# A nanobody against a carrier domain-containing protein

Target, a carrier domain-containing protein from Gammaproteobacteria: MDSVDAVRDFIKSLLELKGESSDVSDTEPLLPAGLIDSMDVVQTVLFLEENFGVDFSVRPFTPDDFESIESISRLASLEQWRI

Starting nanobody, numbered sequentially along the chain: QVQLQESGGGLVQPGGSLRLSCAASGRISSNYAMSWFRQAPGKEREFVATATVRSGLAFYADSVQGRFTVSRDNAKNTVYLQMNSLKPEDTAVYYCAILLSYGYSPPEFYWGQGTQVTVSS

All structures and binding effects here are computed predictions, not measurements.

## 1. F59Y and Y102N

Q: Do F59Y and Y102N leave the binder's predicted affinity intact?

A: No, predicted affinity actually increases, and this candidate becomes the running best. In CDR2, Y59 keeps the ring's contact with target V42 and F61 and adds a hydrogen bond to S38. In CDR3, N102 gives up the tyrosine's contacts with target F10, L17 and Q43, while binder G103 gains a backbone hydrogen bond to target N51. The loop may settle better, but neither mutation is tested alone.

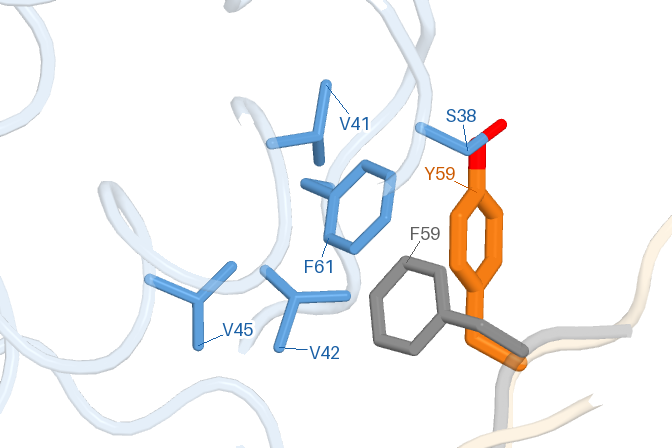
F59Y beside target S38, V42 and F61, with the old side chain gray, the new one orange and target residues blue. Only one of the repeated predictions is pictured each time, with dashes for its possible hydrogen bonds; the text follows the consensus of the predictions, so the two can differ.

## 2. S55Q and L57M

Q: Could you check whether S55Q with L57M gives the target a stronger predicted partner than the running best?

A: No, a weaker one. In CDR2, Q55 trades serine's hydrogen bond to target E49 for one to the V54 backbone. M57 leaves target V45 and F61 for F56 and S57. The longer side chains may fit this surface less snugly.

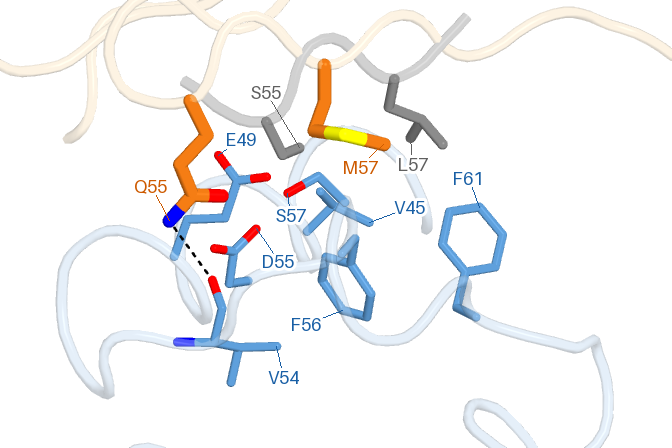
S55Q and L57M near target V45, E49, V54, F56 and F61.

## 3. Y32P and S105V

Q: Estimate whether Y32P with S105V improves, impairs or maintains binding.

A: It likely impairs binding severely, and the model finds no reliable arrangement for the complex. Y32 in CDR1 only grazes target L46, and S105 in CDR3 only grazes F10, so lost contacts explain little. Proline or branched valine might distort its loop.

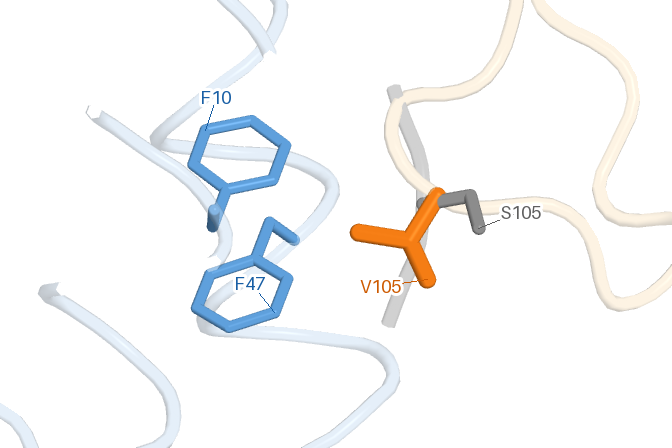
S105V near target F10 and F47.

## 4. N31G, R54S, L57F and P107T

Q: Might N31G, R54S, L57F and P107T together make this a weaker binder?

A: Yes, a weaker one is predicted. In CDR2, S54 still hydrogen-bonds to target E49, and F57 adds contact with F56. However, G31 in CDR1 loses its hydrogen bond to E49. In CDR3, T107 replaces proline's fit against target F10, Q43 and L46 with a backbone bond to Q43. These losses may outweigh the gains.

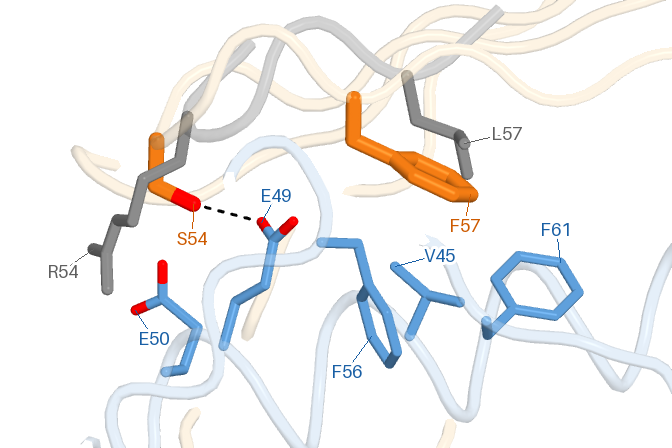
L57F and R54S near target V45, E49, F56 and F61.

## 5. N31A and S101K

Q: Should I expect N31A with S101K to leave binding intact, or change it?

A: Expect a large change for the worse, with no trustworthy placement of the binder. Alanine cannot make N31's side-chain hydrogen bond to target E49. S101 in CDR3 rests against target E50, where lysine looks complementary in charge but may be too long.

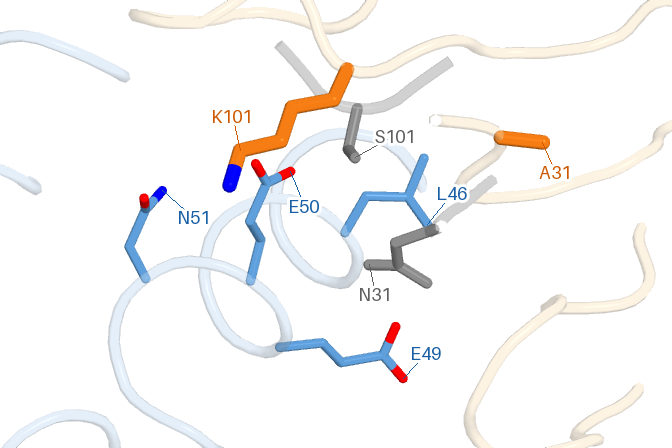
S101K and N31A, laid onto the earlier pose, near target L46, E49 and E50.

## 6. Y59F and S101A

Q: Predict the outcome of Y59F with S101A on complex formation.

A: Complex formation is predicted to be favored, making this the running best. The restored F59 loses the hydrogen bond to target S38 but lies against V41, V42 and F61, a nonpolar patch suited to its ring. A101 keeps serine's contact with target E50. The tyrosine hydroxyl appears dispensable, though either mutation could supply the gain.

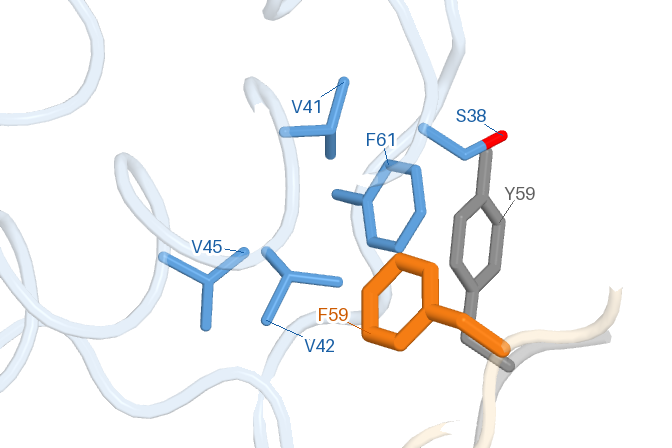
Y59F beside target S38, V41, V42 and F61.

## 7. A33G and F109M

Q: Do A33G and F109M leave predicted affinity intact?

A: No, it drops. Without its methyl group, G33 in CDR1 hardly reaches target L46. F109 in CDR3 covers target M39 and Q43, whereas M109 only brushes M39. Both mutations thin the packing, which plausibly explains the drop.

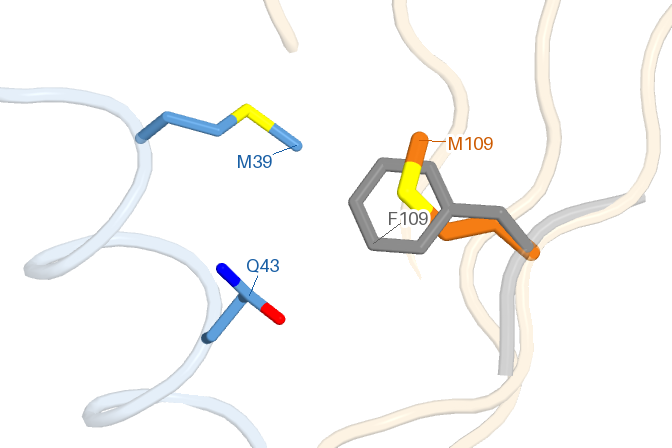
F109M near target M39 and Q43.

## 8. S30A, R54K, F59L and F109Y

Q: Do S30A, R54K, F59L and F109Y give the target a stronger predicted partner than the running best?

A: No, a weaker one. K54 keeps arginine's charge but loses its salt bridge to target E50 and hydrogen bond to the E49 backbone. L59 no longer reaches target F61, and Y109 gains a hydrogen bond to Q43 but leaves M39. A30 in CDR1 loses a marginal touch on target E50. Small losses may add up.

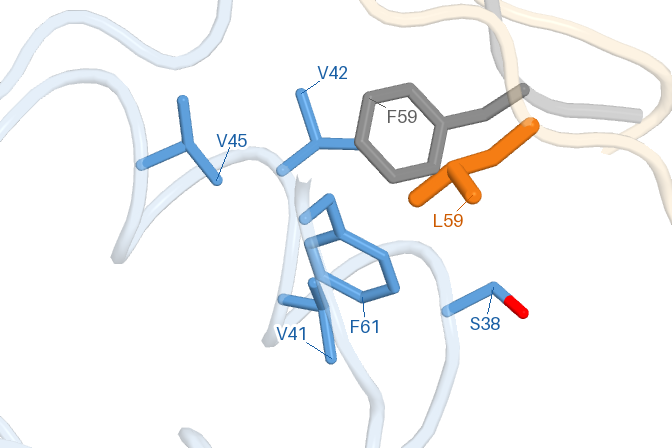
F59L near target V41, V42 and F61.

## 9. T52R and G103T

Q: Estimate whether T52R with G103T improves, impairs or maintains binding.

A: It likely impairs binding greatly. In CDR2, threonine only skims target V45, while R52 reaches L46 and forms a salt bridge with E49. However, binder N31 loses its bond to E49, and R54 its bridge to E50. T103 also loses glycine's backbone bond to target N51. The new arginine may merely displace existing partners.

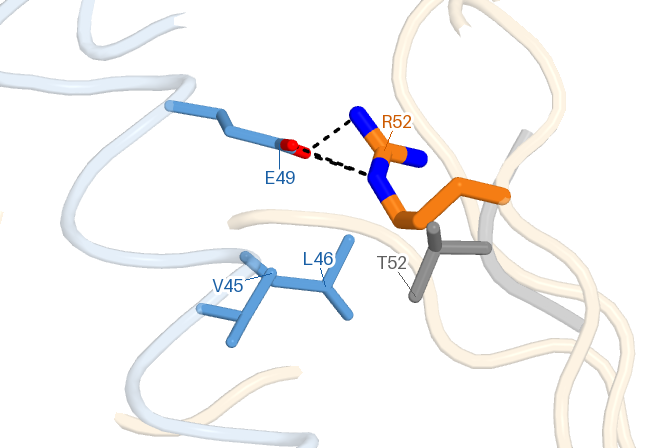
T52R near target V45, L46 and E49.

## 10. F59D and A101P

Q: I was wondering whether F59D with A101P makes this a weaker binder.

A: Not weaker, just about equivalent in the prediction, so the running best stays. D59 exchanges contact with target V41, V42 and F61 for a hydrogen bond to S38, while P101 remains against E50. The contacts do not explain why losing the ring is tolerated; proline might compensate by stiffening CDR3.

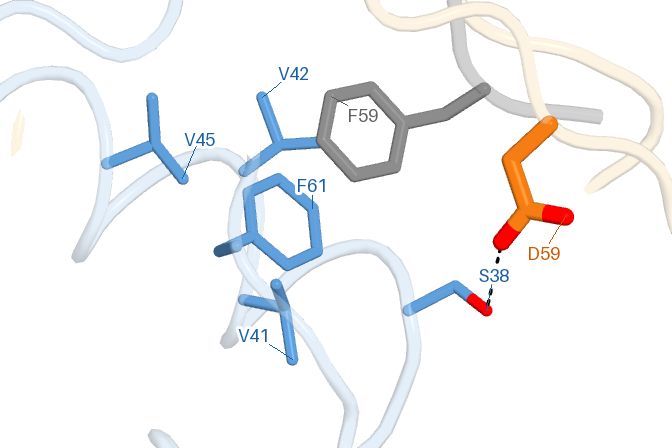
F59D near target S38, V41, V42 and F61.

## 11. Y32W and P107I

Q: Should I expect Y32W with P107I to leave binding intact, or change it?

A: Expect it to become much worse. W32, like tyrosine, scarcely meets target L46. I107 keeps target Q43 and L46 but loses F10, and neighboring binder P106 lifts off S13 and L14. Proline at 107 may hold CDR3 in shape against these helices.

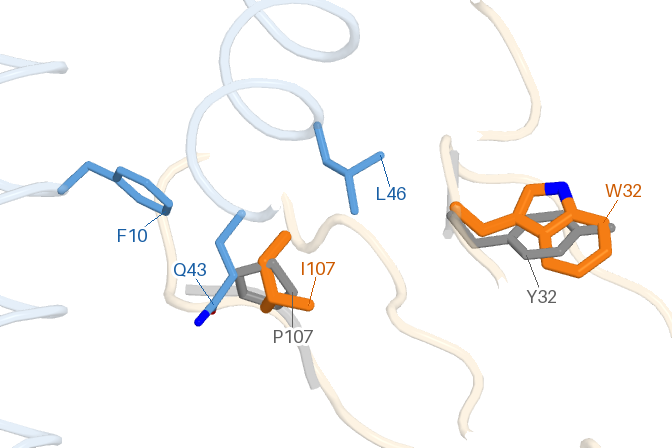
P107I and Y32W near target F10, Q43 and L46.

## 12. Y32M and G103L

Q: Predict the outcome of Y32M with G103L on complex formation.

A: Complex formation is predicted to be strongly disfavored. M32 stays at the fringe of target L46. L103 reaches target F47 but forfeits the backbone bond to N51, and binder A101 leaves target E50. As with threonine, a side chain at 103 may prevent a turn that glycine allows.

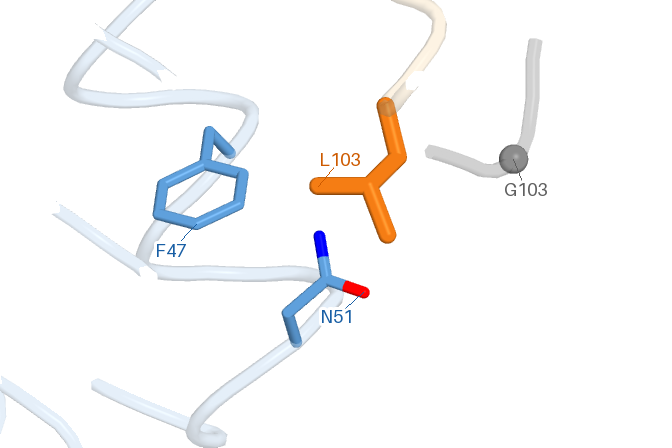
G103L near target F47 and N51, with the old binder laid onto the new pose.

## 13. Y32R, L57T, G103E and S105G

Q: Do Y32R, L57T, G103E and S105G leave predicted affinity intact?

A: No, it drops sharply, and the binder shifts position. R32 gains a salt bridge to target E50, but T57 abandons the hydrophobic V45, F56 and F61. E103 loses the bond to target N51, and G105 loses a faint contact with F10. The new charge pair apparently cannot offset these losses.

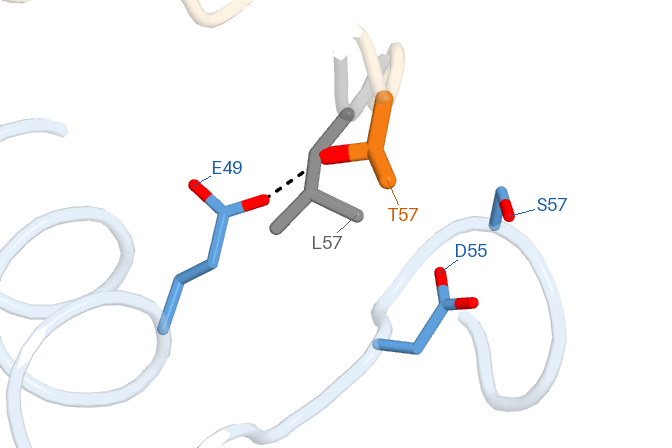
L57T near target E49, D55 and S57, with the old binder laid onto the new pose.

## 14. S29P, N31S, Y32N and P106L

Q: Could you check whether S29P, N31S, Y32N and P106L give the target a stronger predicted partner?

A: Yes, a stronger partner, and the new running best. In CDR3, L106 keeps proline's contacts with target S13, L14 and L17 and adds F10, extending a mostly hydrophobic fit. In CDR1, S31 preserves the hydrogen bond to target E49, N32 stays peripheral, and position 29 still makes no lasting contact. Binder S55 gains backbone-mediated bonds to target E49 and F56, although R54 loses its bridge to E50. Leucine is a plausible contributor, but it is not tested alone.

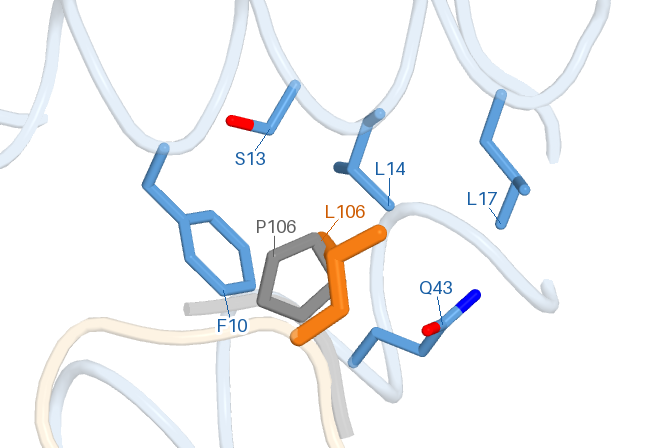
P106L beside target F10, S13, L14 and L17.

## 15. S31N, V53S, N102L and F109K

Q: Estimate whether S31N, V53S, N102L and F109K improve, impair or maintain binding.

A: They likely impair it severely. N31 bonds to target E50 and the L46 backbone instead of E49. Neither S53 in CDR2 nor L102 holds on to the target. K109 loses phenylalanine's contacts with target M39 and Q43, perhaps the main cost, since every replacement at 109 leaves M39 less covered.

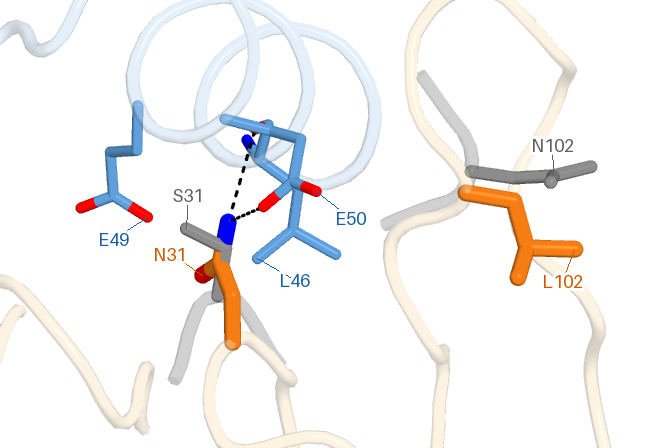
S31N and N102L near target L46, E49 and E50.

## 16. N102E and Y104F

Q: Might N102E with Y104F make this a weaker binder?

A: Yes, a far weaker one is predicted. In CDR3, F104 keeps tyrosine's contacts with target A6, F47 and N51 and adds M1 and F52. E102 loses asparagine's light touch on target E50, and binder G103 loses its backbone bond there. Repulsion from E50 or the missing hydroxyl could matter, but the contacts do not settle which.

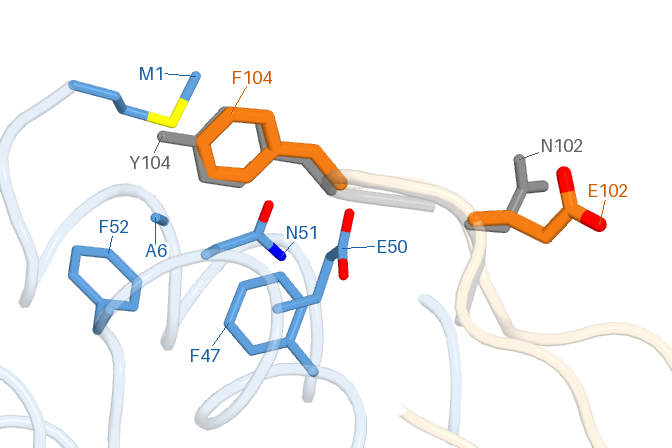
Y104F and N102E near target A6, F47, E50 and N51.

## 17. F59W and P107K

Q: Should I expect F59W with P107K to leave binding intact, or change it?

A: Expect a large change for the worse. W59 keeps target S38, V41 and F61 but loses V42. K107 swaps proline's contacts with target F10, Q43 and L46 for a backbone bond to Q43. As with threonine and isoleucine, F10 is lost, suggesting again that proline fits this site best.

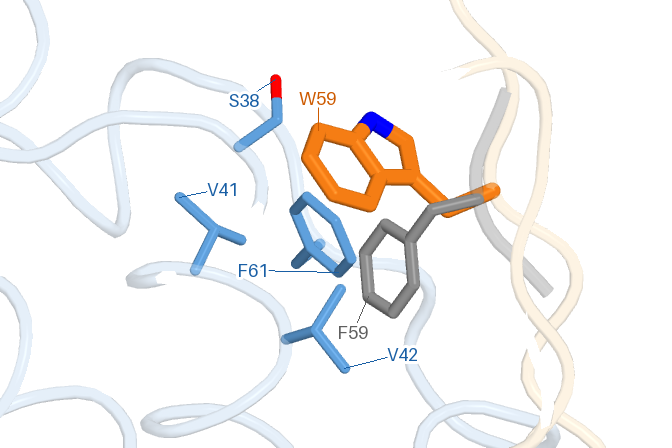
F59W near target S38, V41, V42 and F61, with the old binder laid onto the new pose.

## What the predictions favor

Candidate 14 is the overall best, with a confidently modelled interface and much better predicted binding than the start. It carries S29P, N31S, Y32N, S101A, Y102N and P106L.

Final sequence: QVQLQESGGGLVQPGGSLRLSCAASGRIPSSNAMSWFRQAPGKEREFVATATVRSGLAFYADSVQGRFTVSRDNAKNTVYLQMNSLKPEDTAVYYCAILLANGYSLPEFYWGQGTQVTVSS

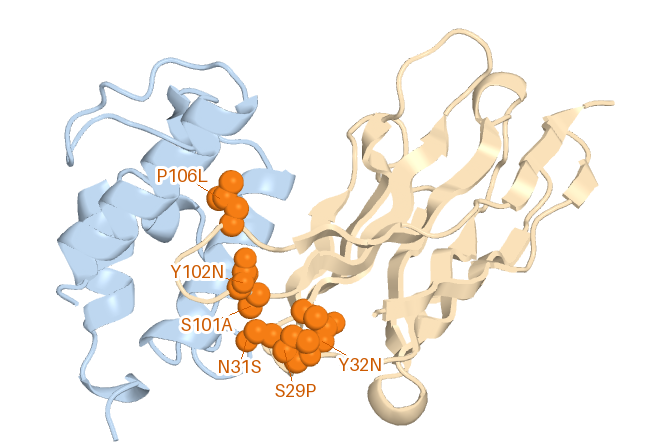
The final complex, with the target pale blue, the binder pale orange and side chains that differ from the start as orange spheres.

Because mutations come in groups, single-position preferences remain inferences. The predictions favor nonpolar cover for the target's helices: binder L106 and P107 over the F10 patch, Y104 against target F47, A33 against L46, and F109 over M39 and Q43. Binder L57 suits target V45, F56 and F61. F59 suits the adjoining V41 and V42, although aspartate is tolerated there alongside P101.

Around target E49, E50 and N51, the predictions favor compact residues and hydrogen bonds: binder S31 and S55 for E49, alanine at 101, and glycine at 103, with the longer R54 bonding to the E49 backbone. They disfavor replacing G103, P107 or F109, lengthening the side chains at 55 and 57 together, and adding long basic residues simply because the target is acidic.